# Redesigning a minibinder against a Pyrodictium exosome protein

Our target is an exosome protein from Pyrodictium, or possibly one domain of it: MSAPSKVIRVEIAAHAHATEDVNRVKQAILNIVPESLHEKVEFTLYTLEGHYNNPITRIVVRLEGNAAEEFVRGLAERLDKESKKIIAMMLENRYDAKQGRFYLRFSKQDAFLGELRFYDGDDVIHVMINLRGTPRLDKAINVLKELGLVS

We start from this helical minibinder of 70 residues: MAIPLEEQKRLVKIADKLEKQGYDPEYGFLKKAVGELTAESMKILFKEIYKDDLDSVMEANPELAEFLNQ

This is the structural model for those sequences.
Amino acid sequence: MSAPSKVIRVEIAAHAHATEDVNRVKQAILNIVPESLHEKVEFTLYTLEGHYNNPITRIVVRLEGNAAEEFVRGLAERLDKESKKIIAMMLENRYDAKQGRFYLRFSKQDAFLGELRFYDGDDVIHVMINLRGTPRLDKAINVLKELGLVS
Amino acid sequence: MAIPLEEQKRLVKIADKLEKQGYDPEYGFLKKAVGELTAESMKILFKEIYKDDLDSVMEANPELAEFLNQ
């Protein structure tokens, strides 16, 4: 019997504005997900109505258990040392110890081109990572070092 | 129908508070959305973003609970 995953859940969200091709935004999300997981990806779409008749499509992917952990390990393999320093610095101020969660924001445009680039704006791919058994920051850092996401 | 300006300001303040509580994973989008979305779609967005945490978020933020129950 294997030990439970170190990552409980990952949730990925992005938006397609009325002028955008929803399939291109789905592709941007797929580009940050390891290819081994692509067959497990299920897109949930929400239509959000604007008061100018300009709908926005919210696109969500949920990964759980071993798939969520594989996603995090996949990010760790792709992110460079500088990016891992940014994650460590972000955790000091923004780790949600009560829920065991933290968040990453990637450029949607760069993800469509196949590149992982942190970007703190309104048009991002938003990633929530929920860790198991990390009620304090030091525990979260240790888990993330084991997963390779923090150096 | 557009969200009244004073209500937009109130919702932005709630988003700021939620970020300080560690909940606002999509704060940049939320601030833009209050000016663009209908009230009904804004409720859908809040409920979707906070999902499993919604009850806790509403208990900590009565003004958000008020908006969602209108």

The site lies mostly on the target's strands, which display basic side chains such as Arg58, Arg101 and Arg105 among Tyr46, Leu48, Ile56, Tyr103 and several histidines. Arg94 joins them from a helix, and His51 and Asp122 from loops.

Every structure and binding effect we will discuss is predicted by computation, and none has been measured. Each step makes one change to the binder and is compared with the current lead, the best design up to that point.

## Helix 3 and the loops on either side

We begin with K51G, and the modelled interaction gets weaker. The binder's Lys51, in the loop after helix 3, forms a salt bridge with the target's Glu11. Glycine has no side chain to offer and makes no steady contact. The binder's Asp52 picks up a salt bridge to the target's Arg101, but that apparently does not make up for the lost charge pair or for a possibly floppier loop. We keep the lysine.

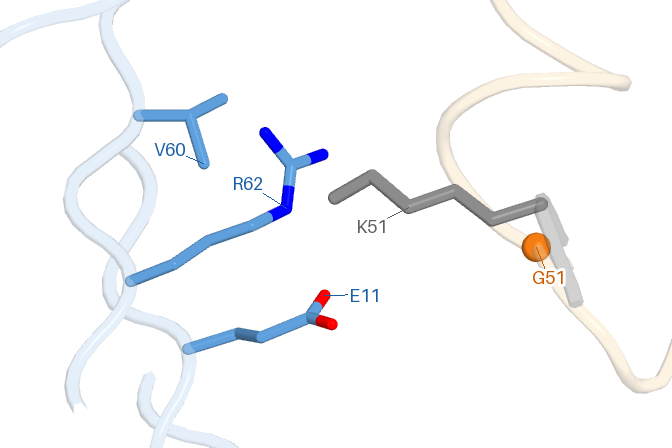
K51G beside the target's Glu11, Val60 and Arg62, with the old side chain in gray, the new one in orange and target residues in blue. Dashes in these pictures mark polar contacts in a single prediction; only those that persist from model to model count as bonds in the text.

Step two, E26D, is inferior by the score. From the loop before helix 2, the binder's Glu26 pairs with the target's Arg58 and rests against its His126. Aspartate keeps the charge and the histidine contact, but it is one carbon shorter and the salt bridge disappears. The binder's neighboring Pro25 also comes off the target's Tyr103 and His126. Reach seems to matter here as well as charge, and Glu26 stays.

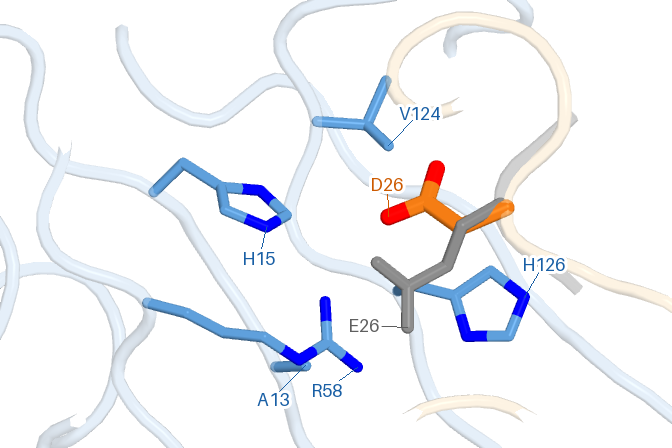
E26D with the target's His15, Arg58 and His126 among the residues drawn.

With E48P, the modelled interaction becomes much weaker. Glu48, on the binder's helix 3, lies against the target's Tyr46 and Arg58 and forms a salt bridge with that arginine. Proline does none of this. The binder shifts on the target, and its Lys51 loses the target's Glu11. Proline also lacks the backbone NH that a helix uses for hydrogen bonding, so we may be paying for both lost contacts and a distorted helix. The change is dropped.

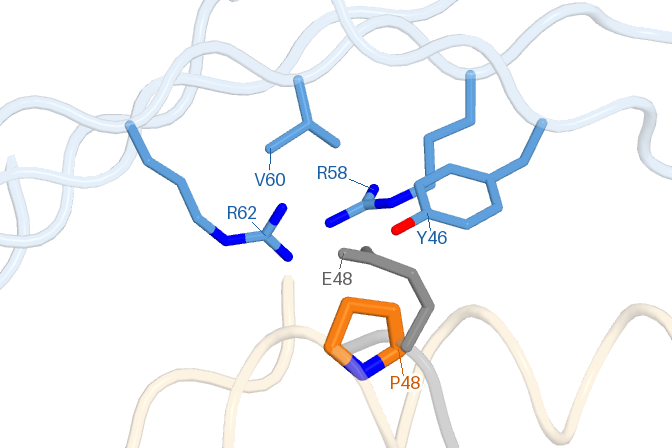
E48P and the target's Tyr46, Arg58, Val60 and Arg62.

## The loop before helix 2, and helix 2 itself

Next comes P25E, which leaves the score essentially level. The binder's Pro25 sits against the target's Tyr103 and His126, with a backbone hydrogen bond to the latter. Glutamate keeps the tyrosine contact and gives up the histidine, while forming salt bridges with the target's Arg94 and Arg105. This looks like an even trade, perhaps because exposed salt bridges must compete with water. The current lead keeps its proline.

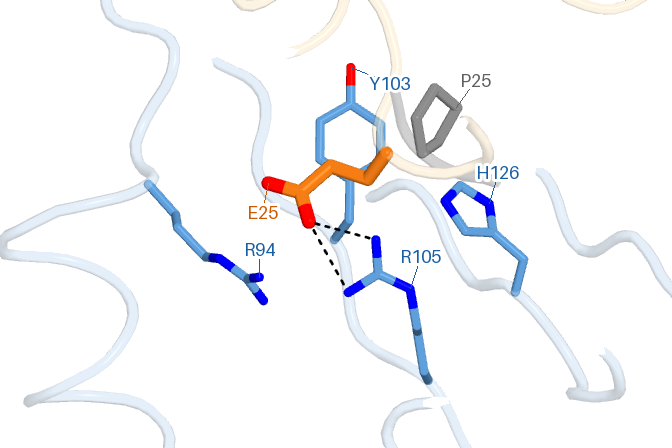
P25E amid the target's Arg94, Tyr103, Arg105 and His126.

F29E weakens the modelled interaction. On the binder's helix 2, Phe29 lays its ring against the target's His15 and Ile56. Glutamate can hydrogen bond to His15, but it loses Ile56, presses on the target's Asp122 and brings its negative charge close to the target's Asp123. Giving up hydrophobic contact while approaching a like charge is a plausible explanation, and we stay with phenylalanine.

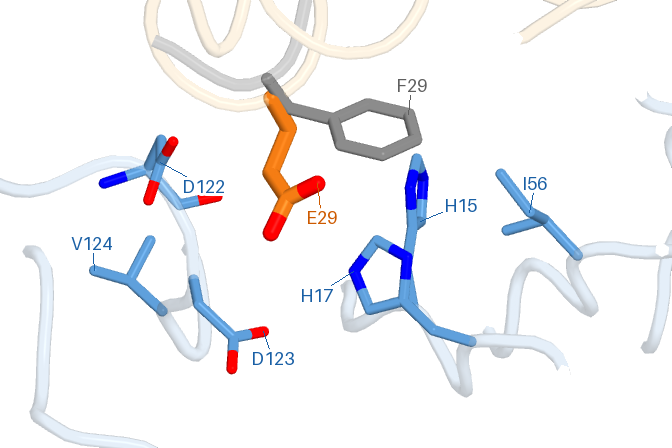
F29E with nearby target residues, including His15, Ile56, Asp122 and Asp123.

## The flanks of helices 3 and 4

Now consider K47R, which is superior by the score. Position 47 is on the binder's helix 3, and neither lysine nor arginine there touches the target steadily. The charge is the same, and the contacts do not explain the gain. An effect within the binder is possible, but that is conjecture. The design with Arg47 becomes the current lead.

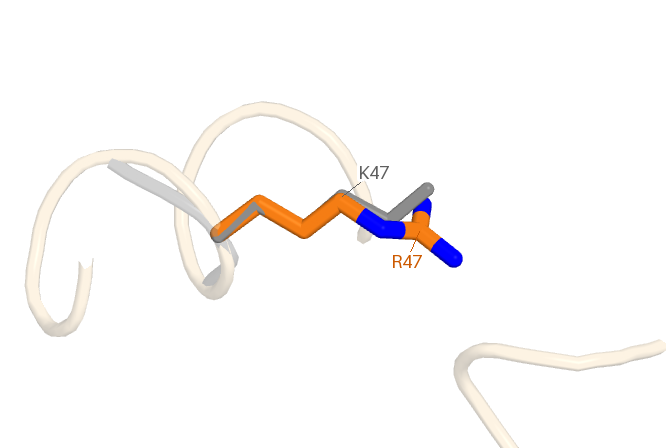
K47R, with no target residue close enough to be drawn.

For E59K, the modelled interaction is about as strong as before. This position on the binder's helix 4 has no steady target contact with either side chain, which is probably why reversing its charge matters so little. Glu59 is retained.

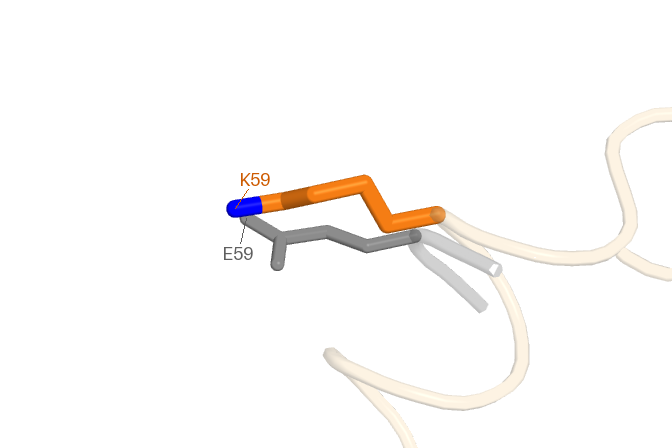
E59K, shown without target residues because none lies close enough.

On the same helix, S56K comes out inferior by the score. The binder's Ser56 makes no lasting contact with the target, and the longer lysine only grazes the target's Gln99. Elsewhere, the binder's Lys51 settles against the target's Glu11. Nothing in those contacts accounts for the decline, and we keep serine.

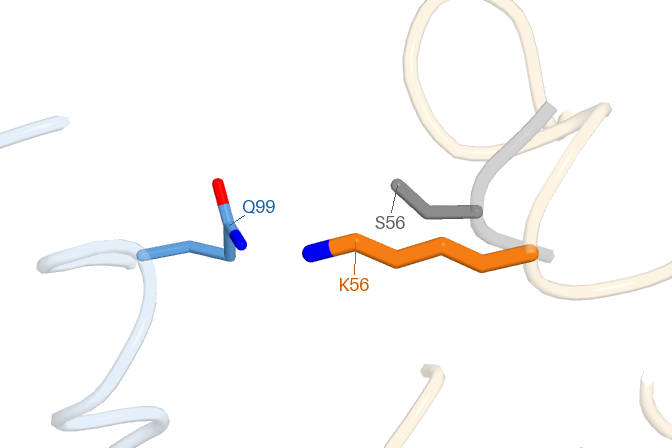
S56K near the target's Gln99.

## From helix 2 back to helix 1

We return to the binder's position 29 with F29L, and the modelled interaction gets weaker. Leucine is hydrophobic and still meets the target's His15, but it does not reach the target's Ile56. The binder's Lys51 also ends up near the like charge of the target's Arg58. Both glutamate and leucine lose Ile56, which suggests that the broad aromatic ring is needed to span the two target residues. Phe29 remains.

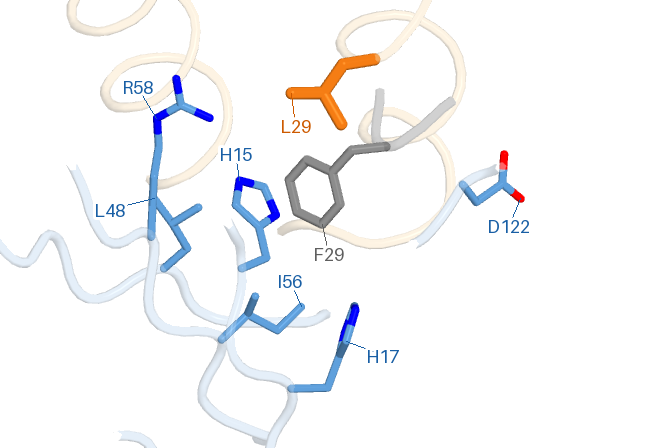
F29L with the target's His15, Leu48, Ile56 and Arg58 among the surrounding residues.

By the score, D24P makes no real difference. In the current lead, the binder's loop residue Asp24 only brushes the target's Arg105 and His126. Proline lies against the target's Tyr103 instead. With the aspartate so lightly engaged, there seems to be little to lose, and the new contact brings no clear benefit. We carry on with Asp24.

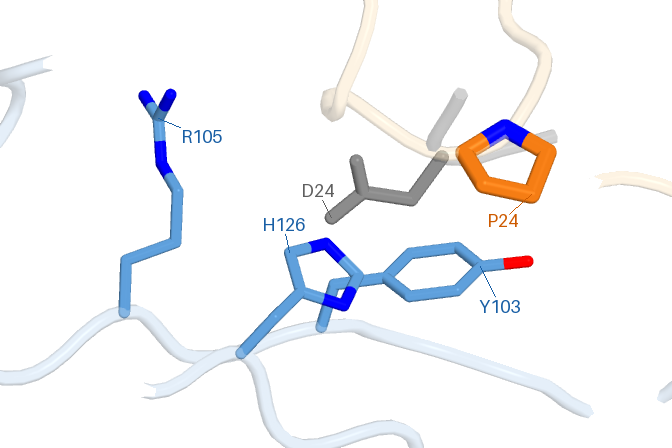
D24P next to the target's Tyr103, Arg105 and His126.

Step eleven is E19Y, and the modelled interaction gets much stronger. Glu19, on the binder's helix 1, forms a salt bridge with the target's Arg94. Tyrosine gives that up, lies against both Arg94 and Arg105 of the target, and makes a backbone hydrogen bond with Arg94. An aromatic ring can suit arginine well, offering a flat face to its charged group and a nonpolar surface to its carbon chain.

The surroundings adjust too. The binder's Asp24 gains packing against the target's His126, and its Lys32 gains a salt bridge with the target's Asp122, while its Leu37 comes off the target's Ile56. The gain may therefore reflect both the ring and a better seating of nearby residues. The current lead now carries K47R/E19Y.

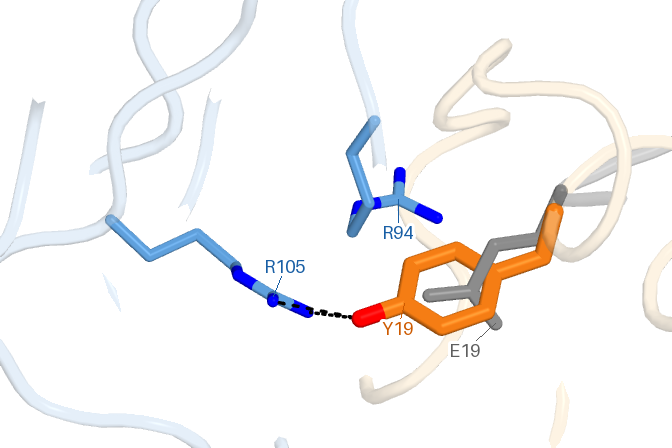
E19Y with the target's Arg94 and Arg105.

## The outer edges of the interface

D53T is far inferior by the score. The binder's Asp53, on helix 4, forms a salt bridge with the target's Arg101. Neutral threonine cannot replace it and leans on the target's Gln99 instead. Farther away, the binder's Tyr19 leaves the target's Arg105, and its Asp24 turns toward the target's Arg94, losing Tyr103 and the hydrogen bond to His126. The Arg101 pair may thus help position the whole binder, and we keep Asp53.

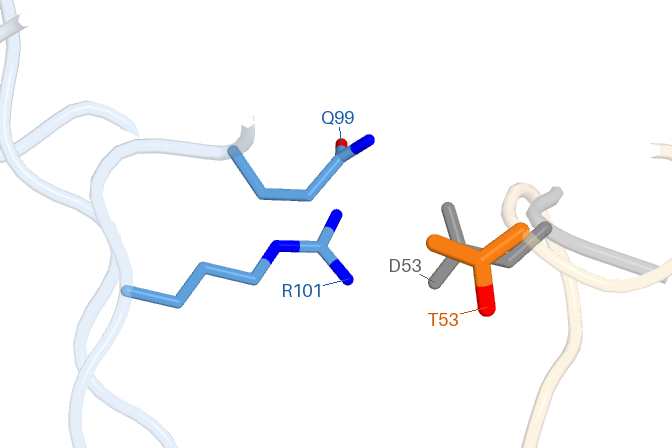
D53T beside the target's Gln99 and Arg101.

At the binder's N-terminus, A2K gives a weaker modelled interaction. Alanine and lysine both rest against the target's His51, so the extra length and charge find no new partner. The binder's Tyr19 also loses its contact with the target's Arg105. That loss may contribute, though the local contacts do not show why it happens. Ala2 stays.

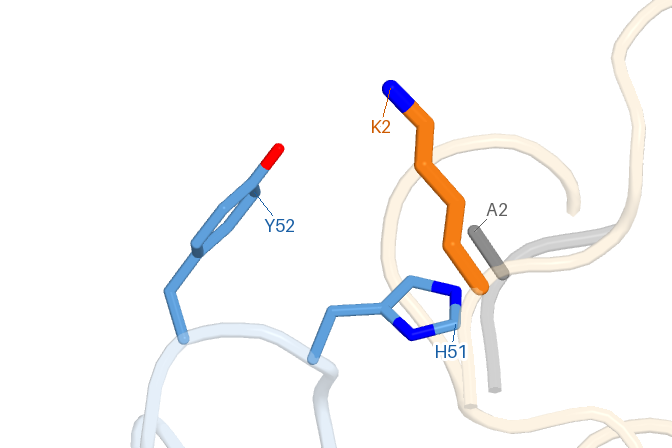
A2K with the target's His51 and Tyr52.

Then we have E36Y, inferior by the score to the current lead. Glu36, at the end of the binder's helix 2, hydrogen bonds backbone to backbone with the target's His51. Tyrosine preserves that bond, but its ring adds no steady contact. Once more the binder's Tyr19 slips off the target's Arg105, so the cost may be indirect. We retain glutamate.

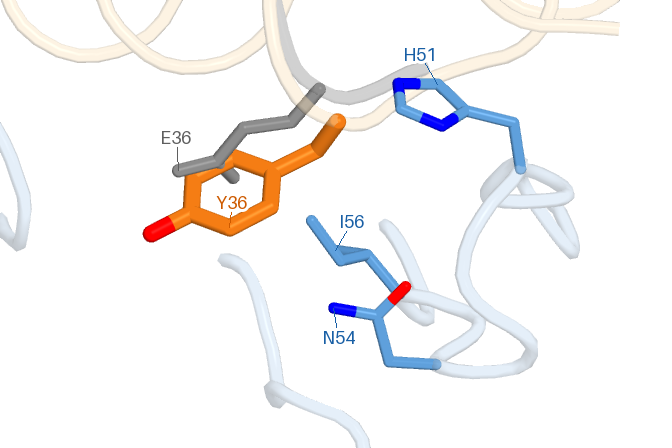
E36Y alongside the target's His51, Asn54 and Ile56.

## The loop between helices 1 and 2

E26H makes the modelled interaction far weaker. The binder's Glu26 had the target's Arg58 and His126 as partners, whereas histidine holds on to neither, and the binder moves to a different pose. Its Tyr19 loses the hydrogen bond with the target's Arg94, and its Asp24 loses the target's Tyr103 and Arg105. Taken with E26D, this suggests that the position needs both negative charge and length: the shorter acid costs something, and a largely neutral ring costs much more. Glu26 is kept.

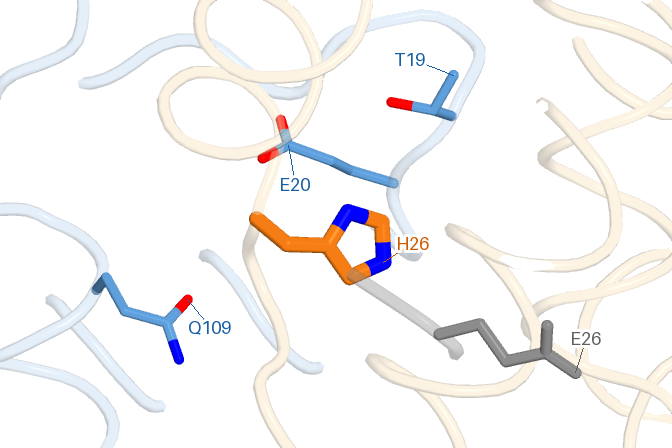
E26H, with the old binder laid onto the new pose and the target's Thr19, Glu20 and Gln109 drawn.

With D24L, the design is greatly inferior by the score. In the current lead, the binder's Asp24 lies against the target's Tyr103 and His126, hydrogen bonds to that histidine and forms a salt bridge with the target's Arg105. Leucine makes no steady contact. The binder's Pro25 takes up Tyr103 and His126, but its Tyr19 loses the Arg94 hydrogen bond and the Arg105 contact.

Recall that proline was tolerated here when Asp24 was barely engaged. With Tyr19 present, the aspartate appears to belong to a connected polar network, although proline and leucine were never compared in the same background. We keep Asp24.

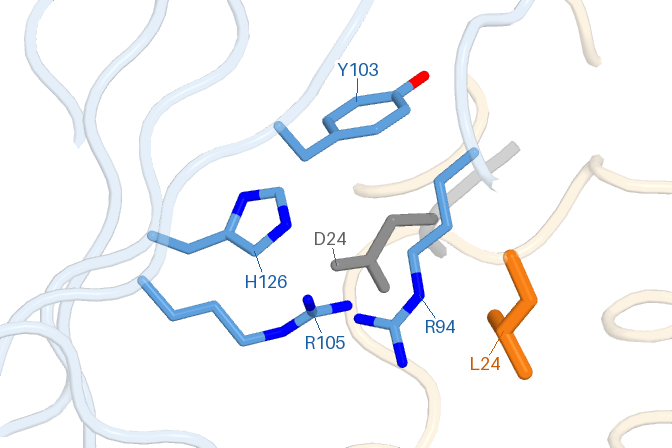
D24L among the target's Arg94, Tyr103, Arg105 and His126.

## The resulting complex

The best design overall is E19Y/K47R, far superior to the start by the score, with a confidently predicted interface: MAIPLEEQKRLVKIADKLYKQGYDPEYGFLKKAVGELTAESMKILFREIYKDDLDSVMEANPELAEFLNQ

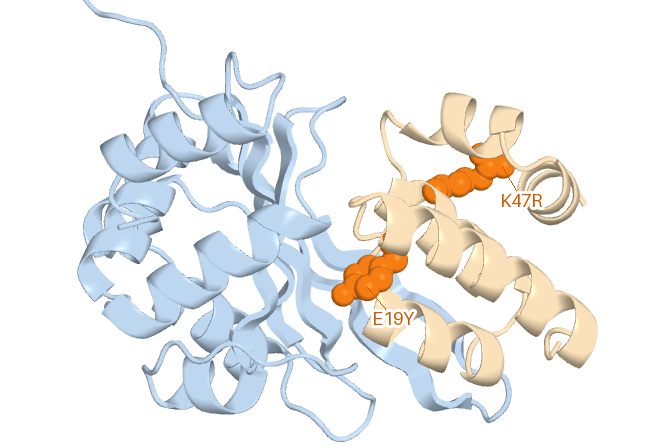
The whole final complex, with the target in pale blue, the binder in pale orange and the side chains changed by E19Y/K47R as orange spheres.

So what does this target want? The predictions favor acids placed precisely against its arginines: the binder's Glu26 and Glu48 at Arg58, Asp53 at Arg101 and, with Tyr19 present, Asp24 at Arg105. They favor aromatic rings at two binder positions, Tyr19 against the target's Arg94 and Arg105, and Phe29 across its His15 and Ile56. Lysine is preferred to glycine at binder position 51, near the target's Glu11, and arginine to lysine at 47, for reasons the contacts leave open.

The binder's stretch from Gly35 to Ser41 also hydrogen bonds with the target's Glu49 and His51, largely through backbone atoms, and its Leu37 and Ile44 cover the target's Leu48. Most of those positions remain untested.

The predictions argue against shortening or neutralizing the paired acids, putting proline at binder position 48, replacing the ring at 29 with an acid or a smaller hydrophobe, and adding bulk at 2, 36 or 56, where the larger side chains tried find no useful new partner.